# Tuning a minibinder against a BRCT domain of Xenopus TopBP1

How do you cover a greasy patch that has charges around its rim? Nonpolar side chains have to fit closely enough to exclude water, while nearby charged groups need either a partner or access to solvent. That is the problem posed by this site on a BRCT domain of Xenopus laevis DNA topoisomerase 2-binding protein 1-A.

Target sequence: VYNMAMADVTISCTSLDKETREDVHHYVQIMGGCVYRDLNVSVTHLIAGEVGSKKYLVAASLEKPILLPSWVKELWEKSNQRIIRYSDV

Starting minibinder, 91 residues: STDDQLDRLALLGARRTVAKFNDLMANKGKMSRAEAARRAHAINIAASAAYQVLEASDNEKLAEQIEYYLPILEEILKRIRAYIKIVDPGS

Modelled complex:
């Protein structure tokens, strides 16, 4: 079943190790969202492991939401749970 | 800096920060203490991003544009901090 929980979400990442970044990219894309390596005006959310990078400061200056990788994983778990319940009815 | 896209976004951030400050002050609005604090933080963030661009930029035109905004950002930061003291001298 197709999951569209992040259909209007476009992310970029900062301050994440490679494995975590790839997981975030994967889950966002499965939920219908887009990913960019670089920050641009189309990015709706920045996923950051820590504060203070240049990308972090620029995104914050544009008042874009900045969230931890756990936000993506938690949304996947909630949306996948709901999809399962819908199918069971 | 070799990343002109990020530097252009920093300039946009500075411009928007100044525009938002001007809009708030033009409305003669009572700004809550919380809103004023959020504005001061946003101004600091935009200035920090601008300083990082100037440290590394090899694009003279972008650097010149950002240098134009730095004294403006510092001035509006002073003004919002003074505003906070006037409306709530206990905070």
């Amino acid at each position: 079943v197709y999951n569209m929980a992040m259909a209007d979400v476009t992310i970029s990442c900062t301050s994440l190790d490679k494995e975590t970044r790839e997981d975030v990219h994967h889950y966002v894309q499965i939920m219908g969202g887009c990913v960019y390596r670089d920050l641009n005006v189309s990015v709706t959310h920045l996923i950051a492991g820590e504060v203070g990078s240049k990308k972090y400061l620029v995104a914050a200056s544009l008042e874009k939401p900045i969230l931890l990788p756990s936000w993506v994983k938690e949304l996947w778990e909630k949306s996948n749970q709901r999809i399962i319940r819908y199918s069971d009815v | 800096s070799t990343d002109d896209q990020l530097d252009r976004l920093a300039l946009l951030g500075a411009r928007r920060t100044v525009a938002k400050f001007n809009d708030l002050m033009a409305n003669k609005g009572k700004m809550s203490r919380a809103e004023a604090a959020r504005r001061a933080h946003a101004i600091n963030i935009a200035a920090s991003a601008a300083y990082q661009v100037l440290e590394a930029s090899d694009n003279e035109k972008l650097a010149e544009q950002i240098e134009y905004y730095l004294p403006i950002l510092e001035e509006i930061l002073k003004r919002i901090r003074a505003y906070i003291k006037i409306v709530d001298p206990g905070s």

On the target, a helical stretch presents Lys54, Lys55, Leu57, Val58, Ala60, Ser61 and Leu62, flanked by Glu63 and a loop running from Asp38 to Val41. The binder meets it with helices 1 and 2. Every structure and binding outcome here is computed, not measured.

Each design puts one substitution into the reference, meaning the best binder so far. Substituted positions always belong to the binder.

## Design 1: L9T

Leu9, on helix 1, rests against the target's Leu39, Asn40 and Leu62. If L9T is introduced, the predicted verdict for binding is severe impairment.

Thr9 touches target Asn40 and Val58 and hydrogen-bonds to the Leu39 backbone, while binder Gln5 loses its own bond to that backbone. Threonine no longer reaches Leu62, and a polar contact probably cannot repay the lost hydrophobic burial.

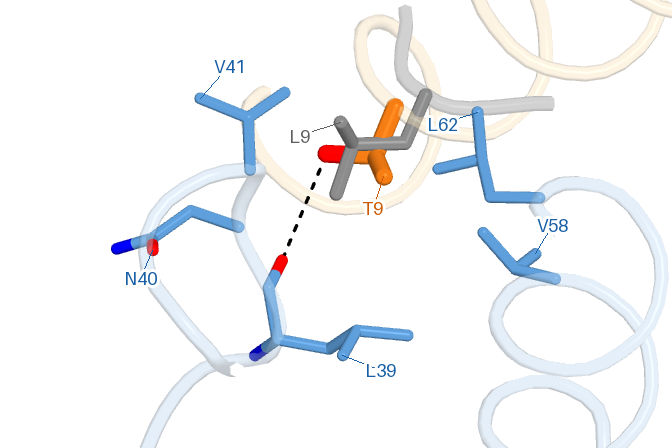
L9T near Leu39, Asn40, Val41, Val58 and Leu62, with the old side chain gray, the new one orange and target residues blue. Here and below, any dashes link polar atoms that lie close in one sampled model; the description keeps to bonds found in a majority of the models.

## Design 2: L6F

Leu6, also on helix 1, sits among target Leu39, Lys54, Lys55 and Val58. Judged against the reference, L6F confers greatly diminished binding in the model.

Phe6 keeps the same neighbors, but the binder loses the Gln5 hydrogen bond and the salt bridge from Asp7 to target Lys54. The ring may fit poorly enough to disturb the contacts around it.

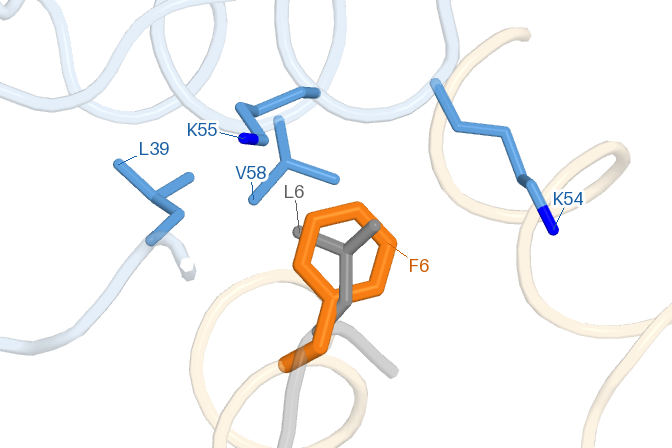
L6F with target Leu39, Lys54, Lys55 and Val58.

## Design 3: D4E

Asp4, early in helix 1, has no lasting contact with the target. Put simply, D4E should leave this binder sticking about as tightly as before.

Glu4 finds no partner either, as you might expect when the same charge moves slightly farther out into solvent. Asp4 stays.

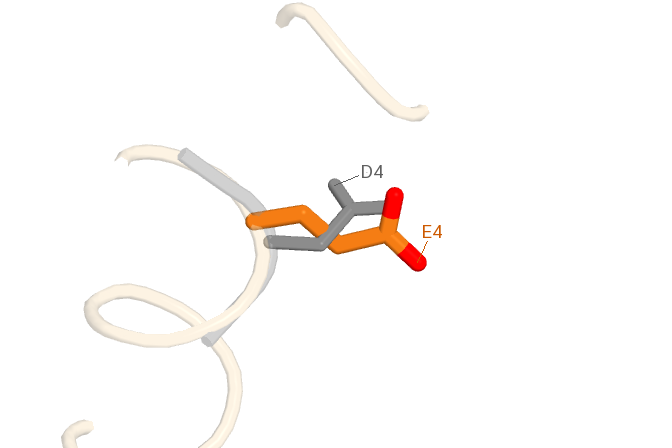
D4E, with no target residue near enough to draw.

## Design 4: R39N

Binder Arg39, on helix 2, forms a salt bridge with target Glu63. With R39N, predicted affinity holds roughly steady.

Asn39 makes no stable contact, so the bridge seems dispensable, perhaps because water competes well for exposed charges and binder Lys20 also pairs with Glu63. With nothing gained, the reference keeps Arg39.

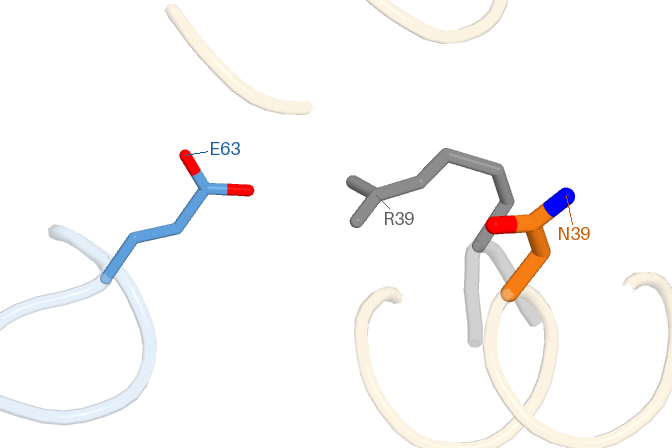
R39N with target Glu63.

## Design 5: L12F

Leu12, on helix 1, leans on target Leu62. The binder carrying L12F is predicted to underperform the reference.

Phe12 still contacts Leu62 and adds no partner. A flat ring may simply nest against that leucine less well than a branched aliphatic chain does.

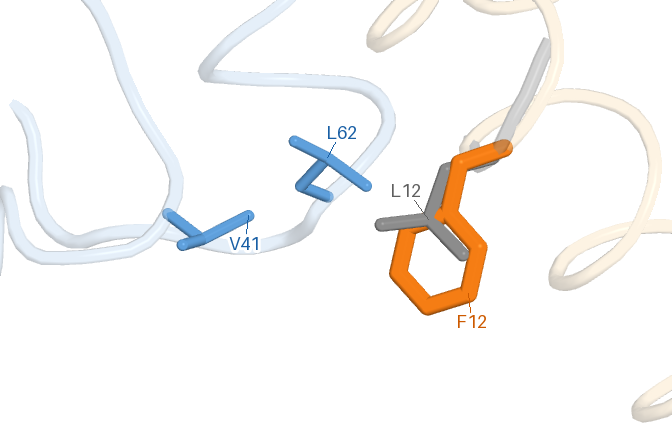
L12F with target Val41 and Leu62.

## Design 6: L6H

Back to Leu6, tucked between target Leu39, Val58 and the two lysines. With L6H, the computed verdict is a large impairment.

No reliable bound arrangement emerges, so there are no new contacts to read. Burying a polar imidazole among hydrocarbon groups would plausibly add a desolvation cost to the awkward fit of a ring.

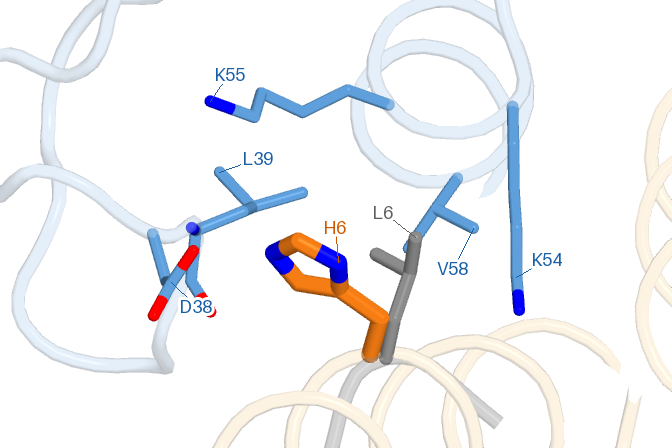
L6H with target Asp38, Leu39, Lys54, Lys55 and Val58.

## Design 7: A46V

Ala46, on helix 2, only grazes target Ser61. Against the reference, A46V confers much weaker predicted binding.

Val46 presses on Ser61 and binder Leu9 picks up target Val58, while the Arg39 salt bridge disappears. Since R39N shed that bridge harmlessly, crowding where the helices approach is the likelier cause.

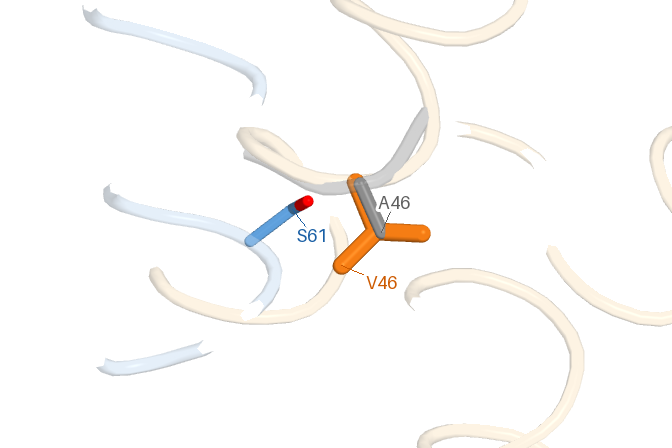
A46V with target Ser61.

## Design 8: A49I

Ala49, about a turn farther along helix 2, touches target Leu57 and Val58. A49I is expected to make the binder stick more tightly.

Ile49 spans target Leu57, Ala60 and Ser61, while binder Ile45 lets go of the first two. Binder Val53 gains Leu57, Leu9 gains Val58, and Asp3 pairs with Lys54, though Arg39 loses Glu63. The larger side chain probably covers this surface better and reseats the binder a little. A49I is carried forward as the new reference.

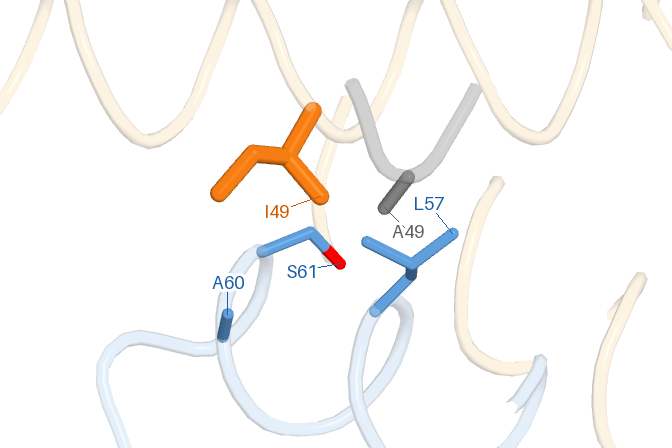
A49I with target Leu57, Ala60 and Ser61, the old binder overlaid on the new pose.

## Design 9: L12Y

Leu12 still lies against target Leu62. As a result of L12Y, modelled affinity falls sharply.

Tyr12 keeps that contact, and binder Arg16 gains a salt bridge to target Glu63. However, the Asp3 bridge and the contact between Val53 and target Leu57 go, and Ile45 returns to its earlier partners. As with phenylalanine, the ring seems a poor fit, here shifting the wider interface.

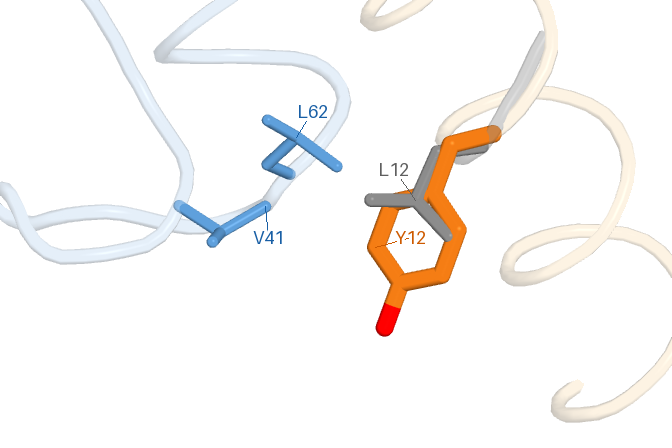
L12Y with target Val41 and Leu62.

## Design 10: D7E

Asp7, on helix 1, forms a salt bridge with target Lys54. The D7E binder falls far short of the reference in predicted binding.

Glu7 keeps the bridge and also packs against Lys54, and binder Arg16 hydrogen-bonds to the target's Leu62 backbone. These contacts do not explain the loss, though a longer, more flexible side chain may cost more to hold in place.

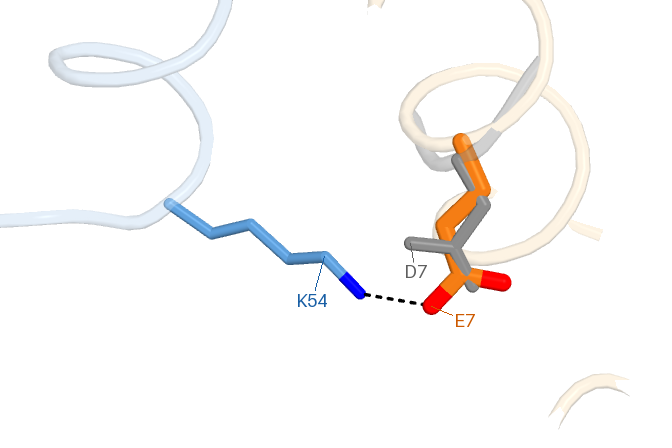
D7E with target Lys54.

## Design 11: A46V

In the current reference, Ala46 rests against target Glu63. If A46V is introduced here, the prediction is heavy impairment.

Val46 again meets Ser61. Binder Ile49 trades Ser61 for Val58, and Val53 loses both target Leu57 and Val58. Similar results in two backgrounds suggest that there is no room for valine, which may lever helix 2 out of position.

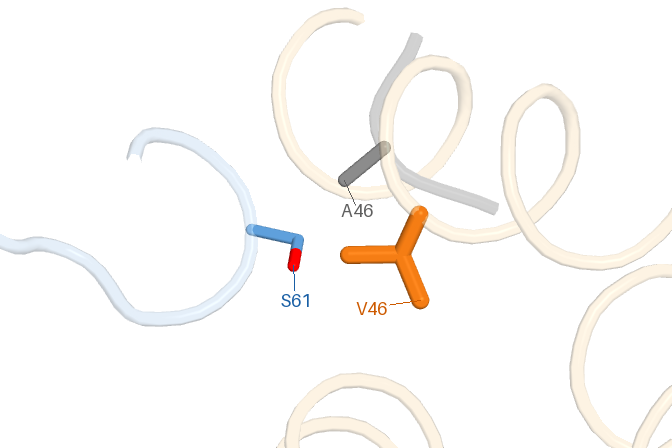
A46V with target Ser61, the old binder overlaid on the new pose.

## Design 12: R16H

Arg16, on helix 1, just brushes target Leu62. Compared with the reference, R16H confers far poorer computed binding.

His16 brushes Leu62 too, and nothing else visibly changes, so the contacts offer no explanation. Losing a flexible positive charge near target Glu63 is one possibility.

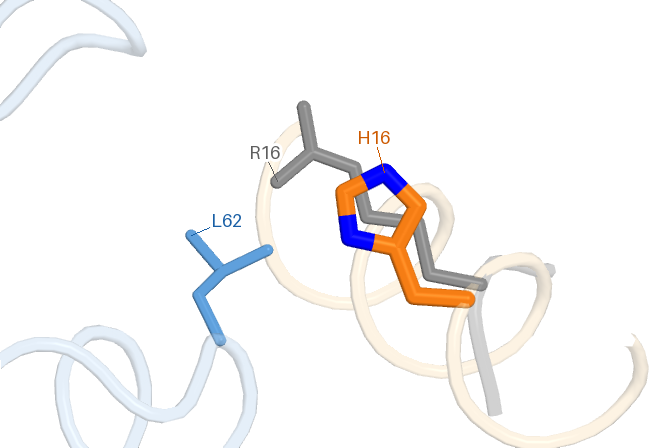
R16H with target Leu62.

## Design 13: T17I

Thr17, on helix 1, makes only glancing contact with target Ser61. Put simply, T17I gives a tighter predicted grip.

Ile17 is just as marginal a contact. The gains appear at the binder's N-terminus, where Ser1 packs on target Asp38 and hydrogen-bonds to both Asp38 and the Leu39 backbone. The effect looks indirect, perhaps because isoleucine suits a helix better than threonine does. The reference now carries A49I+T17I.

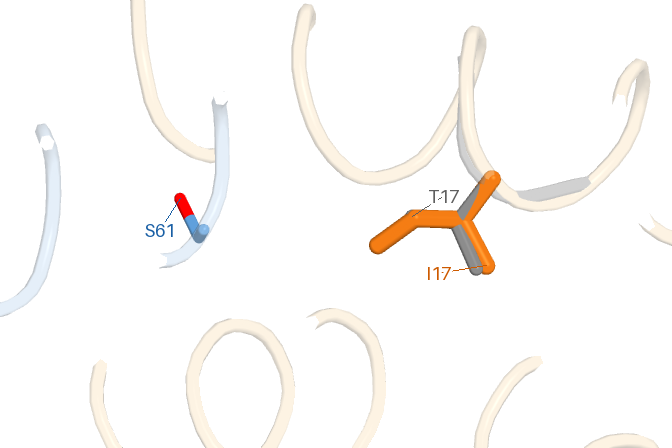
T17I with target Ser61.

## Design 14: A42Y

Ala42, on helix 2, scarcely reaches target Glu63. With A42Y, predicted affinity drops steeply.

Tyr42 packs against target Ala60 and Glu63, and binder Ile45 and Ile49 regain Leu57 and Val58, respectively, but Ser1 loses its hold entirely. Bulk at this edge may tip the binder away from the target's loop.

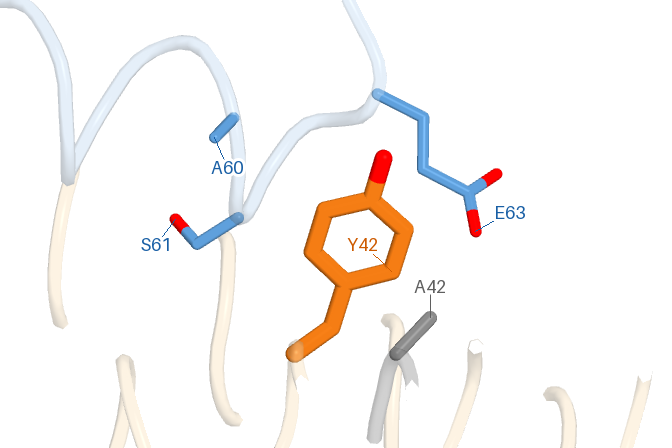
A42Y with target Ala60, Ser61 and Glu63, the old binder overlaid on the new pose.

## Design 15: L6I

Leu6 remains nestled among target Leu39, Lys54, Lys55 and Val58. The binder carrying L6I is predicted to trail the reference by a wide margin.

The model cannot place it on the target with confidence. Isoleucine has leucine's size and greasiness but branches closer to the backbone. Together with the phenylalanine and histidine results, this points to a pocket that selects for shape.

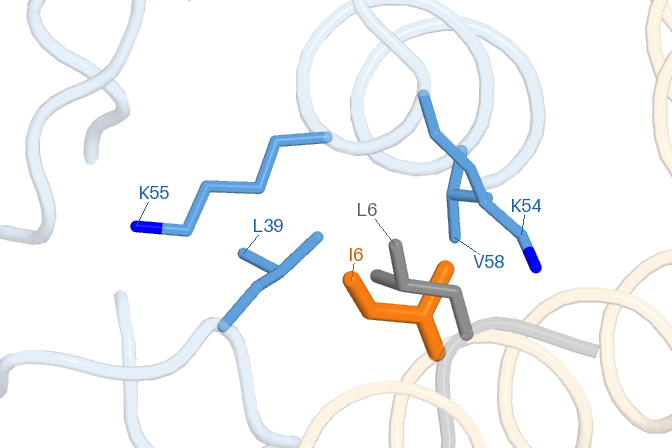
L6I with target Leu39, Lys54, Lys55 and Val58.

## Design 16: L9E

Leu9 now contacts target Leu39, Asn40, Val58 and Leu62. If L9E is introduced, the expected verdict is major impairment.

No trustworthy complex is obtained. A carboxylate would have to shed water to sit among mostly nonpolar neighbors, which fits the inference from threonine that this position needs hydrophobic bulk.

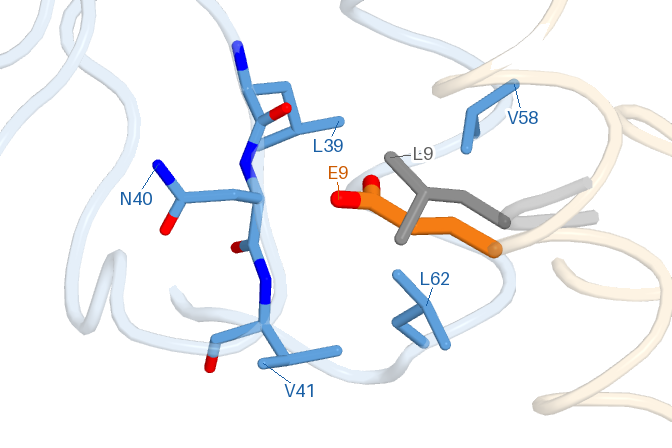
L9E with target Leu39, Asn40, Val41, Val58 and Leu62, the variant overlaid on the earlier design's pose.

## Design 17: R16Y

Arg16 is still at the fringe of target Leu62. Judged against the reference, R16Y confers diminished binding in the prediction.

Tyr16 packs properly on Leu62, but the Ser1 contacts vanish. Both replacements tried here swap a long cation for a ring, so charge or flexibility may matter more than packing.

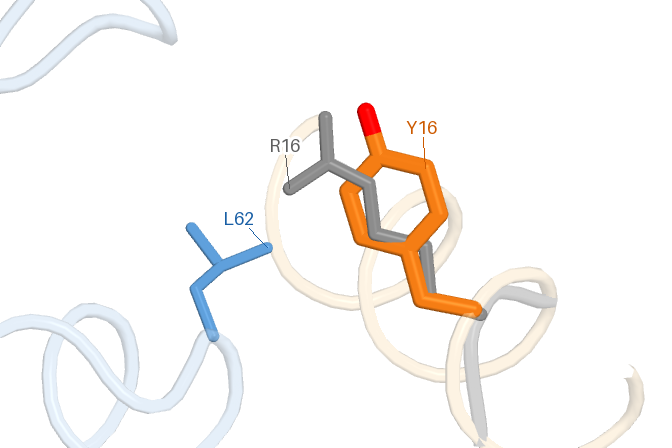
R16Y with target Leu62.

## Design 18: V53A

Val53, on helix 2, covers target Leu57 and Val58. V53A is expected to make the binder stick less tightly.

Ala53 hardly reaches either residue. Binder Gln52 picks up Leu57, but Ser1 comes away from the target's loop. The missing methyl groups probably leave part of the hydrophobic patch uncovered.

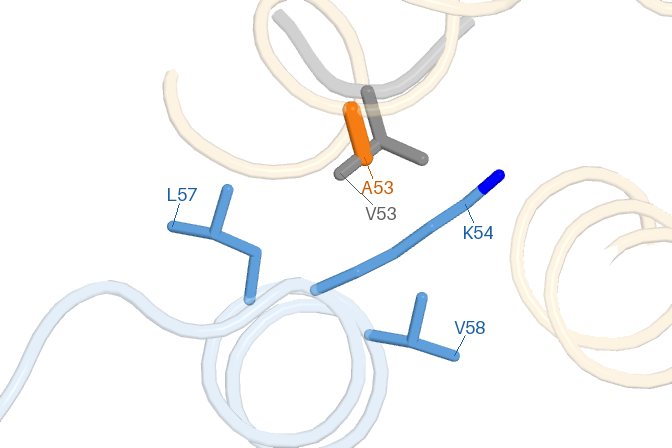
V53A with target Lys54, Leu57 and Val58.

## The resulting binder

The best design overall is A49I+T17I, which has a confidently modelled interface and is predicted to bind better than the starting binder.

Final sequence: STDDQLDRLALLGARRIVAKFNDLMANKGKMSRAEAARRAHAINIAASIAYQVLEASDNEKLAEQIEYYLPILEEILKRIRAYIKIVDPGS

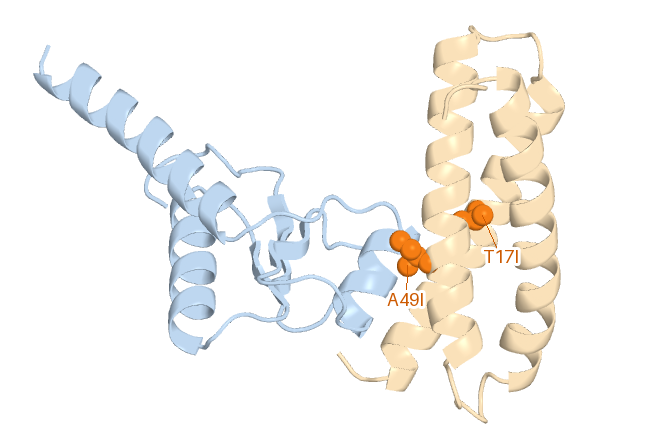
The whole final complex, with the target pale blue, the binder pale orange and the side chains changed by A49I+T17I as orange spheres.

## What this target wants

The predictions favor a closely fitted aliphatic core. On helix 1, that means Leu6 against target Leu39, Val58 and the two lysines, Leu9 reaching from the loop to Leu62, and Leu12 on Leu62. On helix 2, they favor Ile49 over target Leu57, Ala60 and Ser61, with Val53 covering Leu57 and Val58. Binder positions 42 and 46 do best as alanine among the residues tried.

At the rim, the final model pairs binder Asp3 and Asp7 with target Lys54, Lys20 with Glu63, and Ser1 with the loop, although of these only Asp7 was varied. Arg16 and Ile17 are favored despite little direct contact, while D4E and R39N make little predicted difference.

The predictions argue against rings at binder positions 6, 12, 16 and 42, polar residues at 9, valine at 46 and alanine at 53. Even the conservative-looking L6I and D7E carry large predicted costs, so the models favor matching side-chain shape and length as well as chemistry.